Biochemist: A tryptophan on one of the target's helices lies in the middle of this site, with antibody side chains gathered around it. The target is a DUF2949 domain-containing protein from unclassified Synechococcaceae, possibly just one domain of it, and the binder is an antibody Fv.

Target: MYSSGSPHLSHSDEQLYQFVEQRGLLQPQQLALALKLQRQLYGPLEMILWQLGFINSFDLAQFWDFKAGLSLSQN

Starting design: VH: QVQLQQSGAELARPGASVKLSCKASGYNFTYGELQWLKQRPGQGLEWIGAILVLYNVSKFTQKFKDKATLTADKSSTTAYMQLSSLASEDSAVYYCAREYTTTDTMDYWGQGTTLTVSS VL: QAVVTQESALTTSPGETVTLTCRSSTGAVTEDNDANWVQEKPDHLFTGLIGGTNTRVPGVPARFSGSLIGDKAALIITGAQTEDEAIYFCALWYNSDTVFGGGTKLTVL

The two are predicted to dock like this:
């Protein structure tokens, strides 16, 4: 994770980042670029990854399901 | 019962712009992508780009990034493609196709809109 | 820029198994290319058959299957029927865009 001027990720984006990183679903350089551009585009991480062409629609569904599971597990 | 209904044939002059529409029904419009494609006789299918409807963000192949603009209106479940600076090579049939996130394919297609650009 | 190549035409008979192939100019086709197969019937009737290399769209007949064979993606029609006469396009994903092949005209005699 780059730290130079790093913004705080949303909780769900931070959890998605860890999920993707821990499972090696993307190269570290791809993740780093997505985080850098997220600061400019102000969208959720999966949107940025899709726009960069790093994930397909199947990955989107997986990531949306992952985030949905986070909200169901709250409290 | 998924349906993509495209707007009718268009006749345009060189240099003009046109806006094509694709009305979606029978599924959750915000869950997935809409793809746009071009077919000319003898050219096969060309992928123009896609819009991720939930976030209203788009991506394009390099050839079309300065030619096409994609938008979507969630309330009317309608996607739009605007083509600018029309030329004779833009004469083609244009399709919208759904890529639903669970199928990872362009499973349902619109009927196509024929665009003719003539001087 | 990647080029996707398909047989221009194939002929088969009802009941026969026919294999359509899809080759990438950049090298071997892999699962990462998310091979898609789309059928075009007369009057521009397009329907998706296979996505993600081998995932059949719900409602598509079981005689259609997809796989990787050698360095290519393949669409296999096991027991071809006369209504399978159509043009078949493959599309390969290259992260930033999707590239279509020229299509294979399948004739069923």
């Amino acid at each position: 994770m780059y730290s130079s001027g790093s913004p705080h990720l949303s909780h769900s984006d931070e959890q998605l980042y860890q999920f993707v990183e821990q499972r090696g679903l993307l190269q570290p350089q791809q993740l780093a670029l997505a985080l850098k551009l997220q600061r400019q585009l102000y969208g959720p991480l999966e949107m940025i990854l899709w726009q960069l062409g790093f994930i397909n629609s199947f990955d989107l569904a997986q990531f949306w399901d992952f985030k949905a599971g986070l909200s169901l597990s709250q409290n | 019962q998924v349906q993509l209904q495209q707007s009718g044939a268009e006749l345009a002059r060189p240099g003009a712009s046109v806006k094509l529409s694709c009305k979606a029904s029978g599924y959750n419009f915000t869950y997935g992508e809409l793809q746009w494609l071009k077919q000319r006789p003898g050219q096969g299918l060309e992928w123009i780009g896609a819009i991720l409807v939930l976030y209203n963000v788009s991506k394009f192949t390099q050839k079309f990034k300065d030619k096409a603009t994609l938008t979507a209106d969630k309330s009317s479940t309608t996607a739009y493609m605007q083509l600018s600076s029309l030329a004779s090579e833009d004469s083609a049939v244009y399709y919208c196709a759904r890529e639903y996130t669970t199928t990872d394919t362009m499973d349902y297609w619109g009927q196509g809109t024929t665009l003719t650009v003539s001087s | 820029q990647a080029v996707v190549t398909q047989e221009s035409a194939l002929t088969t008979s009802p009941g026969e198994t026919v294999t359509l192939t899809c080759r990438s100019s950049t090298g071997a086709v892999t699962e990462d290319n998310d091979a898609n197969w789309v059928q075009e019937k007369p009057d521009h009737l397009f329907t998706g058959l296979i996505g993600g290399t081998n995932t059949r769209v719900p409602g598509v007949p079981a005689r259609f299957s997809g796989s990787l064979i050698g360095d290519k993606a393949a669409l296999i029609i096991t027991g071809a029927q006369t209504e399978d006469e159509a043009i078949y396009f493959c599309a390969l994903w290259y992260n930033s865009d999707t590239v279509f092949g020229g299509g294979t005209k399948l004739t069923v005699l």

How do they meet?

Structural biologist: Every structure and outcome here is computed, so however plausible an effect on binding sounds, it remains a prediction. Binder residues carry HC or LC for heavy or light chain, numbered sequentially along each, and the rest are the target's. That tryptophan is W50, contacted by CDR-H1 and CDR-H2, which also reach W64. CDR-H3 lies by S57, F58 and A61, and the light chain meets G53, I55 and N56.

Biochemist: The best design so far is always the reference, beginning with this one. What does HC Y100H do?

Structural biologist: It ranks about the same, so the reference stays. Tyrosine and histidine alike only graze S57 from this CDR-H3 position, leaving little contact to lose.

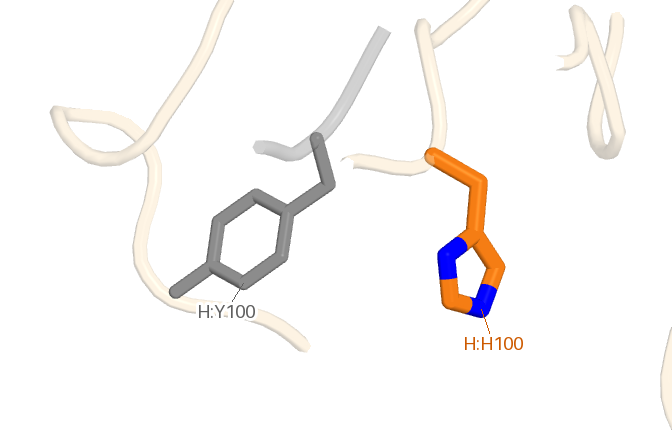
HC Y100H, with no target residue near enough to draw; close-ups show the old side chain in gray, the new in orange and target residues in blue. Only one of the repeated predictions is pictured each time, with dashes for its possible hydrogen bonds; some don't hold up in repeat predictions, and the text doesn't count them.

Biochemist: And HC G32D, in CDR-H1?

Structural biologist: Predicted affinity decreases, and we keep glycine. It only brushes W64, yet the aspartate variant has no reliable placement on the target. Perhaps the loop needs glycine's flexibility or lacks room for a charged side chain.

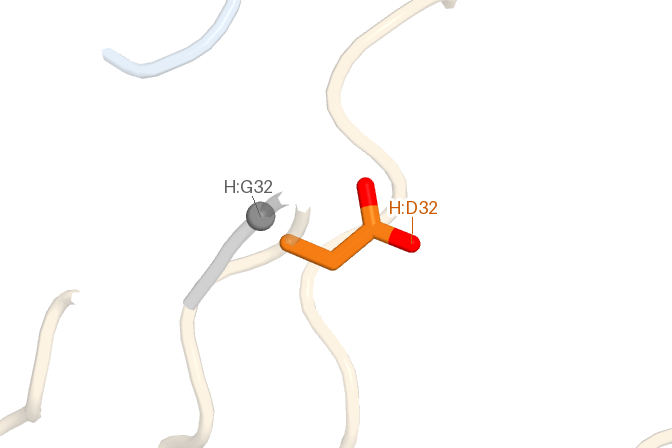
HC G32D, overlaid on the reference pose, with no target residue near enough to draw.

Biochemist: What about HC L52W, in CDR-H2?

Structural biologist: That ranks worse and is dropped. The leucine nestles against W50, L60 and W64, a good hydrophobic match. With tryptophan the pose becomes uncertain, plausibly because the large, rigid ring cannot fit among them.

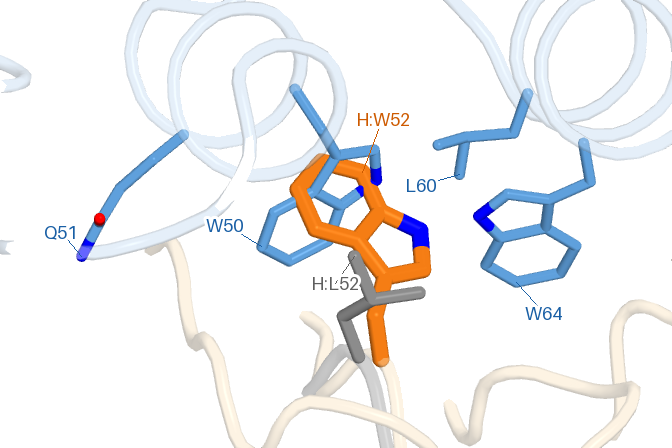
HC L52W, overlaid on the reference pose, with the target's W50, Q51, L60 and W64.

Biochemist: How does HC E33M fare?

Structural biologist: Predicted affinity decreases, so the reference is unchanged. This CDR-H1 glutamate hydrogen-bonds to W50 and rests against both W50 and S57. Methionine is similarly long but lacks the carboxylate. It yields no dependable pose, so the cause is hard to pin down.

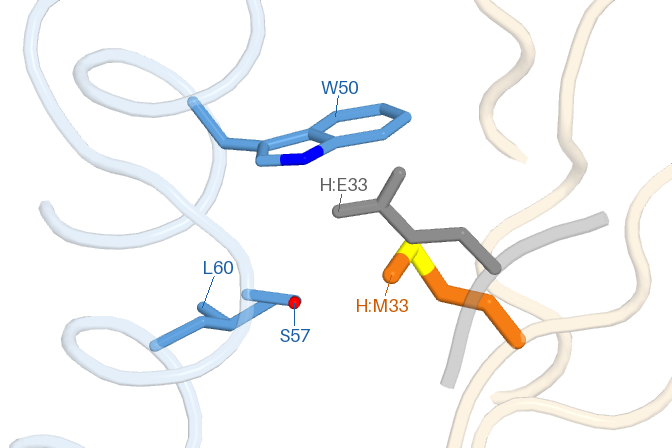
HC E33M beside the target's W50, S57 and L60.

Biochemist: Back in CDR-H2, what happens with HC Y55Q?

Structural biologist: The variant ranks worse, and tyrosine stays. It lies against P44, M47 and W64 and forms hydrogen bonds with E46 and W64. Glutamine can hydrogen-bond too, but offers no broad aromatic face, which may be why the variant finds no convincing placement.

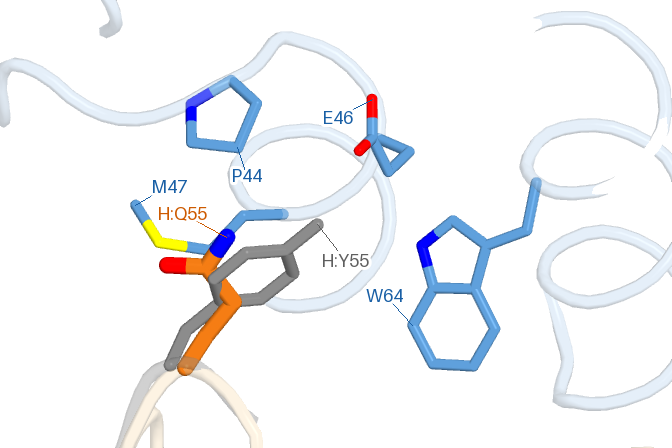
HC Y55Q, overlaid on the reference pose, with the target's P44, E46, M47 and W64.

Biochemist: What does HC E33V give?

Structural biologist: Predicted affinity increases, and this becomes the reference. Valine gives up the hydrogen bond to W50 and only lightly touches W50, S57 and L60. Removing a charge beside hydrophobic residues may help, but methionine removes it too and ranks worse. I infer that this spot suits a short, compact nonpolar side chain.

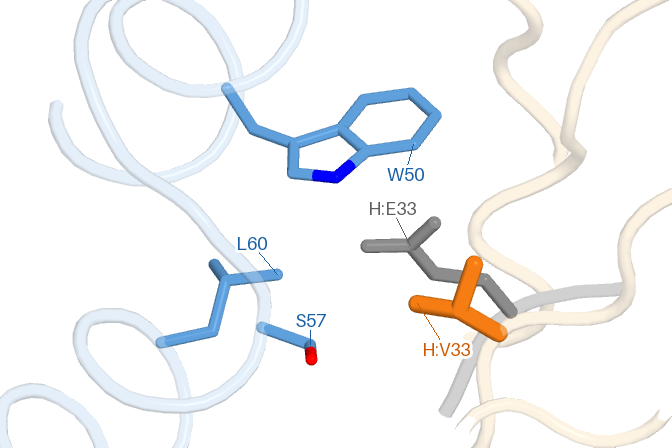
HC E33V beside the target's W50, S57 and L60.

Biochemist: With that valine in place, how about HC K59Q?

Structural biologist: It ranks worse, so CDR-H2 keeps its lysine. Both residues lie against W50 and hydrogen-bond to its backbone, and the variant even regains a starting-design hydrogen bond from LC N95 to the G53 backbone. The contacts don't explain the loss, though lysine's charge or reach could matter.

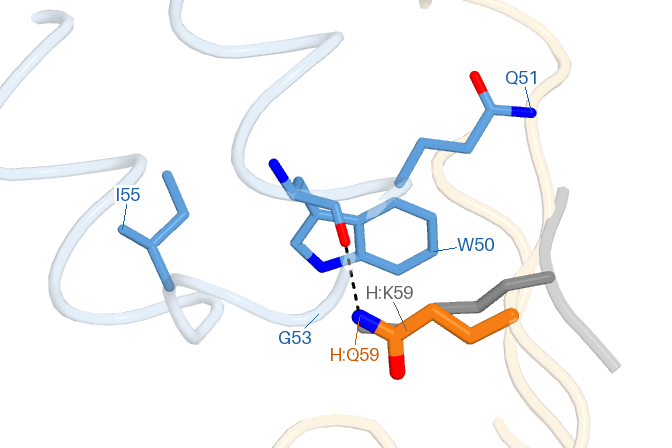
HC K59Q with the target's W50, Q51, G53 and I55.

Biochemist: And HC L52M?

Structural biologist: Predicted affinity decreases, and leucine is retained. Methionine keeps W50, L60 and W64 as neighbours and adds M47, so touching more residues is no guarantee of improvement. Taken with the tryptophan trial, this suggests that leucine's compact, branched shape fits best.

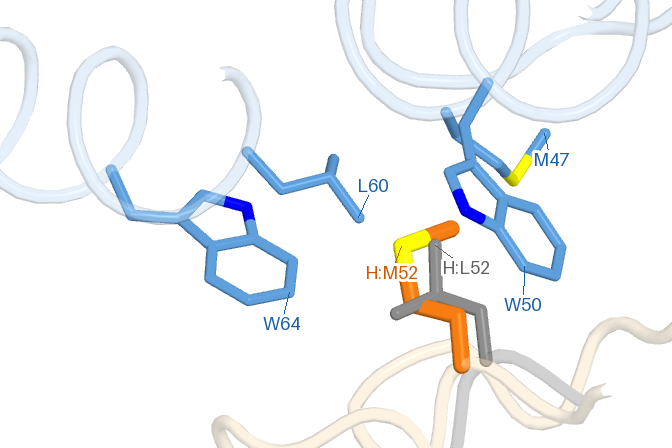
HC L52M among the target's M47, W50, L60 and W64.

Biochemist: What comes of HC T102A, in CDR-H3?

Structural biologist: The ranking is essentially unchanged, and the edit isn't carried forward. Threonine and alanine both just skim F58, so the hydroxyl appears to contribute little.

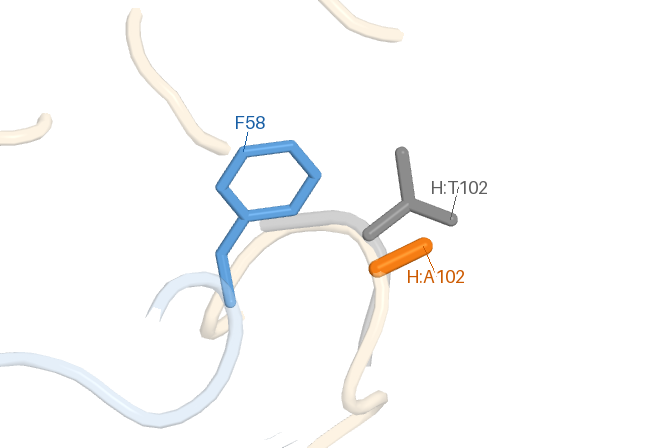
HC T102A near the target's F58.

Biochemist: How does HC L54R do?

Structural biologist: It ranks better, making HC E33V+L54R the reference. Like the leucine, this CDR-H2 arginine lies against W64, and elsewhere HC T101 regains contact with A61. Arginine's long chain and flat, positive tip can suit an aromatic ring, so a cation-pi interaction is a possible reason.

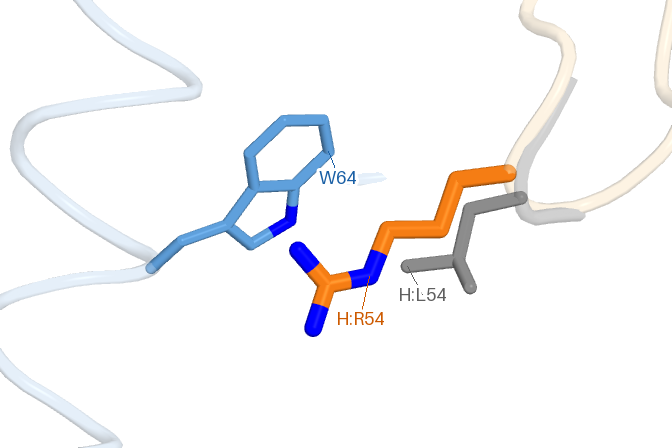
HC L54R against the target's W64.

Biochemist: What about HC Y100D?

Structural biologist: Predicted affinity holds about level, and the reference stands. Tyrosine's faint touch on S57 gives way to no consistent target contact. Since histidine is also neutral in effect, this side chain seems to matter little to the interface.

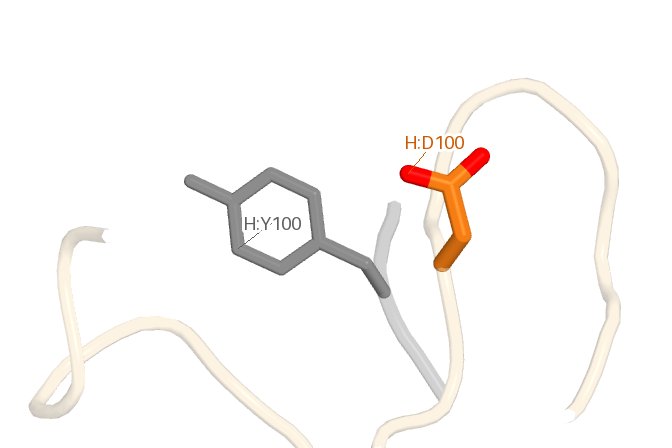
HC Y100D, with no target residue near enough to draw.

Biochemist: And HC Y31R, in CDR-H1?

Structural biologist: Predicted affinity increases, so the reference is now HC Y31R+E33V+L54R. The tyrosine rests on W64. Arginine preserves that contact and adds a salt bridge to the neighbouring D65. The likely advantage is that one side chain serves both an aromatic and an acidic residue.

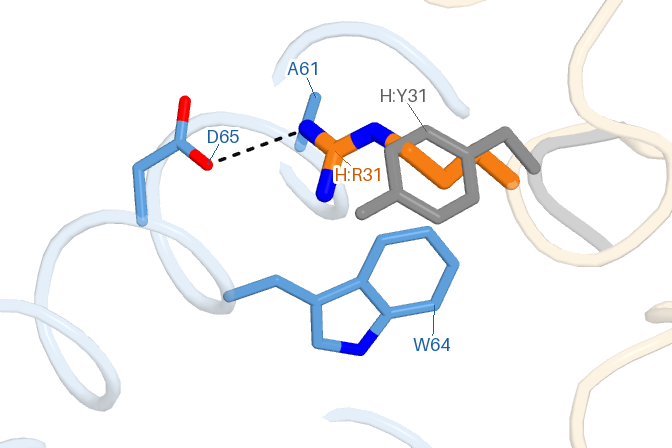
HC Y31R with the target's A61, W64 and D65.

Biochemist: What is the result of HC Y55V?

Structural biologist: It ranks far worse and is discarded. In the reference, tyrosine covers P44, E46, M47 and W64, with hydrogen bonds to E46 and W64. Valine is short, has no polar group and leaves the pose unresolved. Together with glutamine, it suggests that neither polarity nor hydrophobicity alone replaces a ring bearing a hydroxyl.

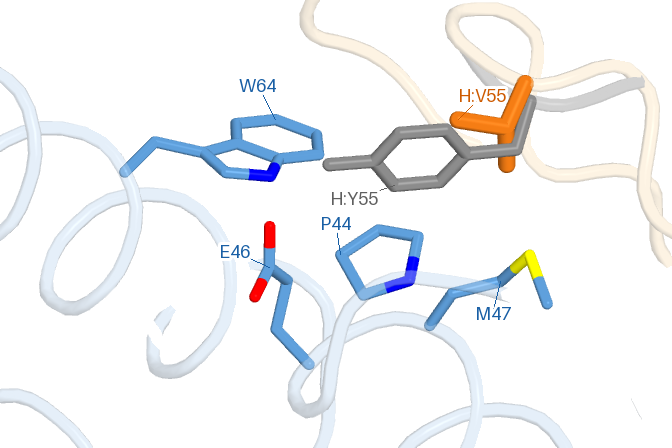
HC Y55V, overlaid on the reference pose, with the target's P44, E46, M47 and W64.

Biochemist: How about HC D104V, in CDR-H3?

Structural biologist: This ranks better and joins the reference. The aspartate, which contacts S57 and F58 in the starting design, by now touches N56 and hydrogen-bonds to it. Valine makes no lasting target contact, so the contacts don't account for the gain. It may spare the cost of stripping water from a carboxylate, or alter the loop's shape.

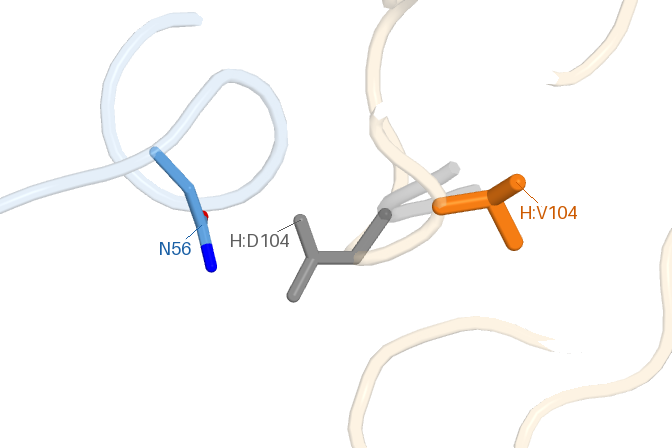
HC D104V near the target's N56.

Biochemist: What does HC L52W do in this background?

Structural biologist: Predicted affinity decreases sharply, and the reference stays. Leucine still sits against W50, L60 and W64, and tryptophan again gives no trustworthy pose. The edits around it apparently create no room for the larger ring.

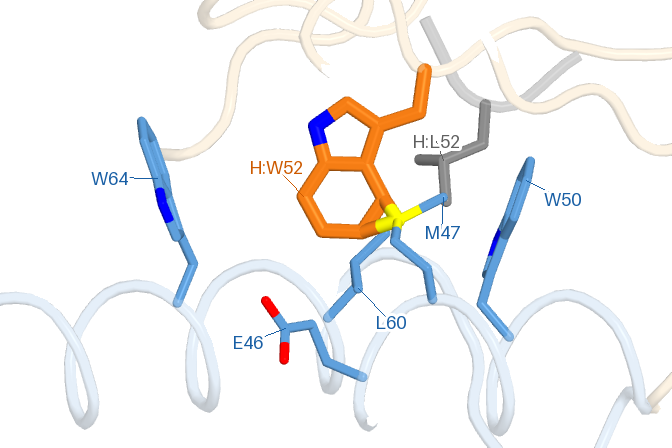
HC L52W with the target's E46, M47, W50, L60 and W64.

Biochemist: Which design is best overall?

Structural biologist: HC Y31R+E33V+L54R+D104V, which ranks far better than the start and has a confidently predicted interface.

Final design: VH: QVQLQQSGAELARPGASVKLSCKASGYNFTRGVLQWLKQRPGQGLEWIGAILVRYNVSKFTQKFKDKATLTADKSSTTAYMQLSSLASEDSAVYYCAREYTTTVTMDYWGQGTTLTVSS VL: QAVVTQESALTTSPGETVTLTCRSSTGAVTEDNDANWVQEKPDHLFTGLIGGTNTRVPGVPARFSGSLIGDKAALIITGAQTEDEAIYFCALWYNSDTVFGGGTKLTVL

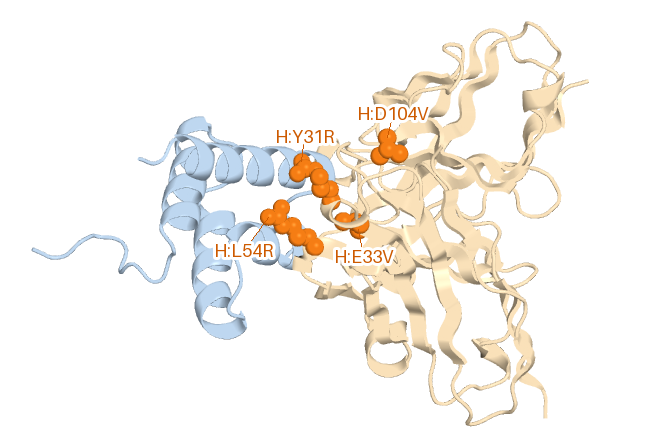
The whole final complex, with the target in pale blue, the binder in pale orange and side chains that differ from the start as orange spheres.

Biochemist: So what does this target want from a binder?

Structural biologist: The predictions favor a close fit around W50 and W64, supplied by the heavy chain. HC L52 bridges those rings and L60, while HC Y55 brings an aromatic face and hydrogen bonding to the patch of P44, E46, M47 and W64. At W50, they favor compact HC V33 and long, positive HC K59, which also bonds to its backbone. At W64, they favor arginines, HC R31 and HC R54, the former pairing with D65.

HC A50 and HC V57 also lie against W50, HC E99 hydrogen-bonds to S57, HC T101 meets A61 and LC W93 meets G53, though no trial tests these positions. Valine is preferred to aspartate at HC 104, while HC 100 and HC 102 tolerate the edits tried.

The predictions argue against tryptophan or methionine at HC 52, losing the tyrosine at HC 55, aspartate at HC 32, methionine at HC 33 and glutamine at HC 59. They also caution against keeping a residue merely for its hydrogen bond, since replacing HC E33 or HC D104 with valine sacrifices one and still increases predicted affinity.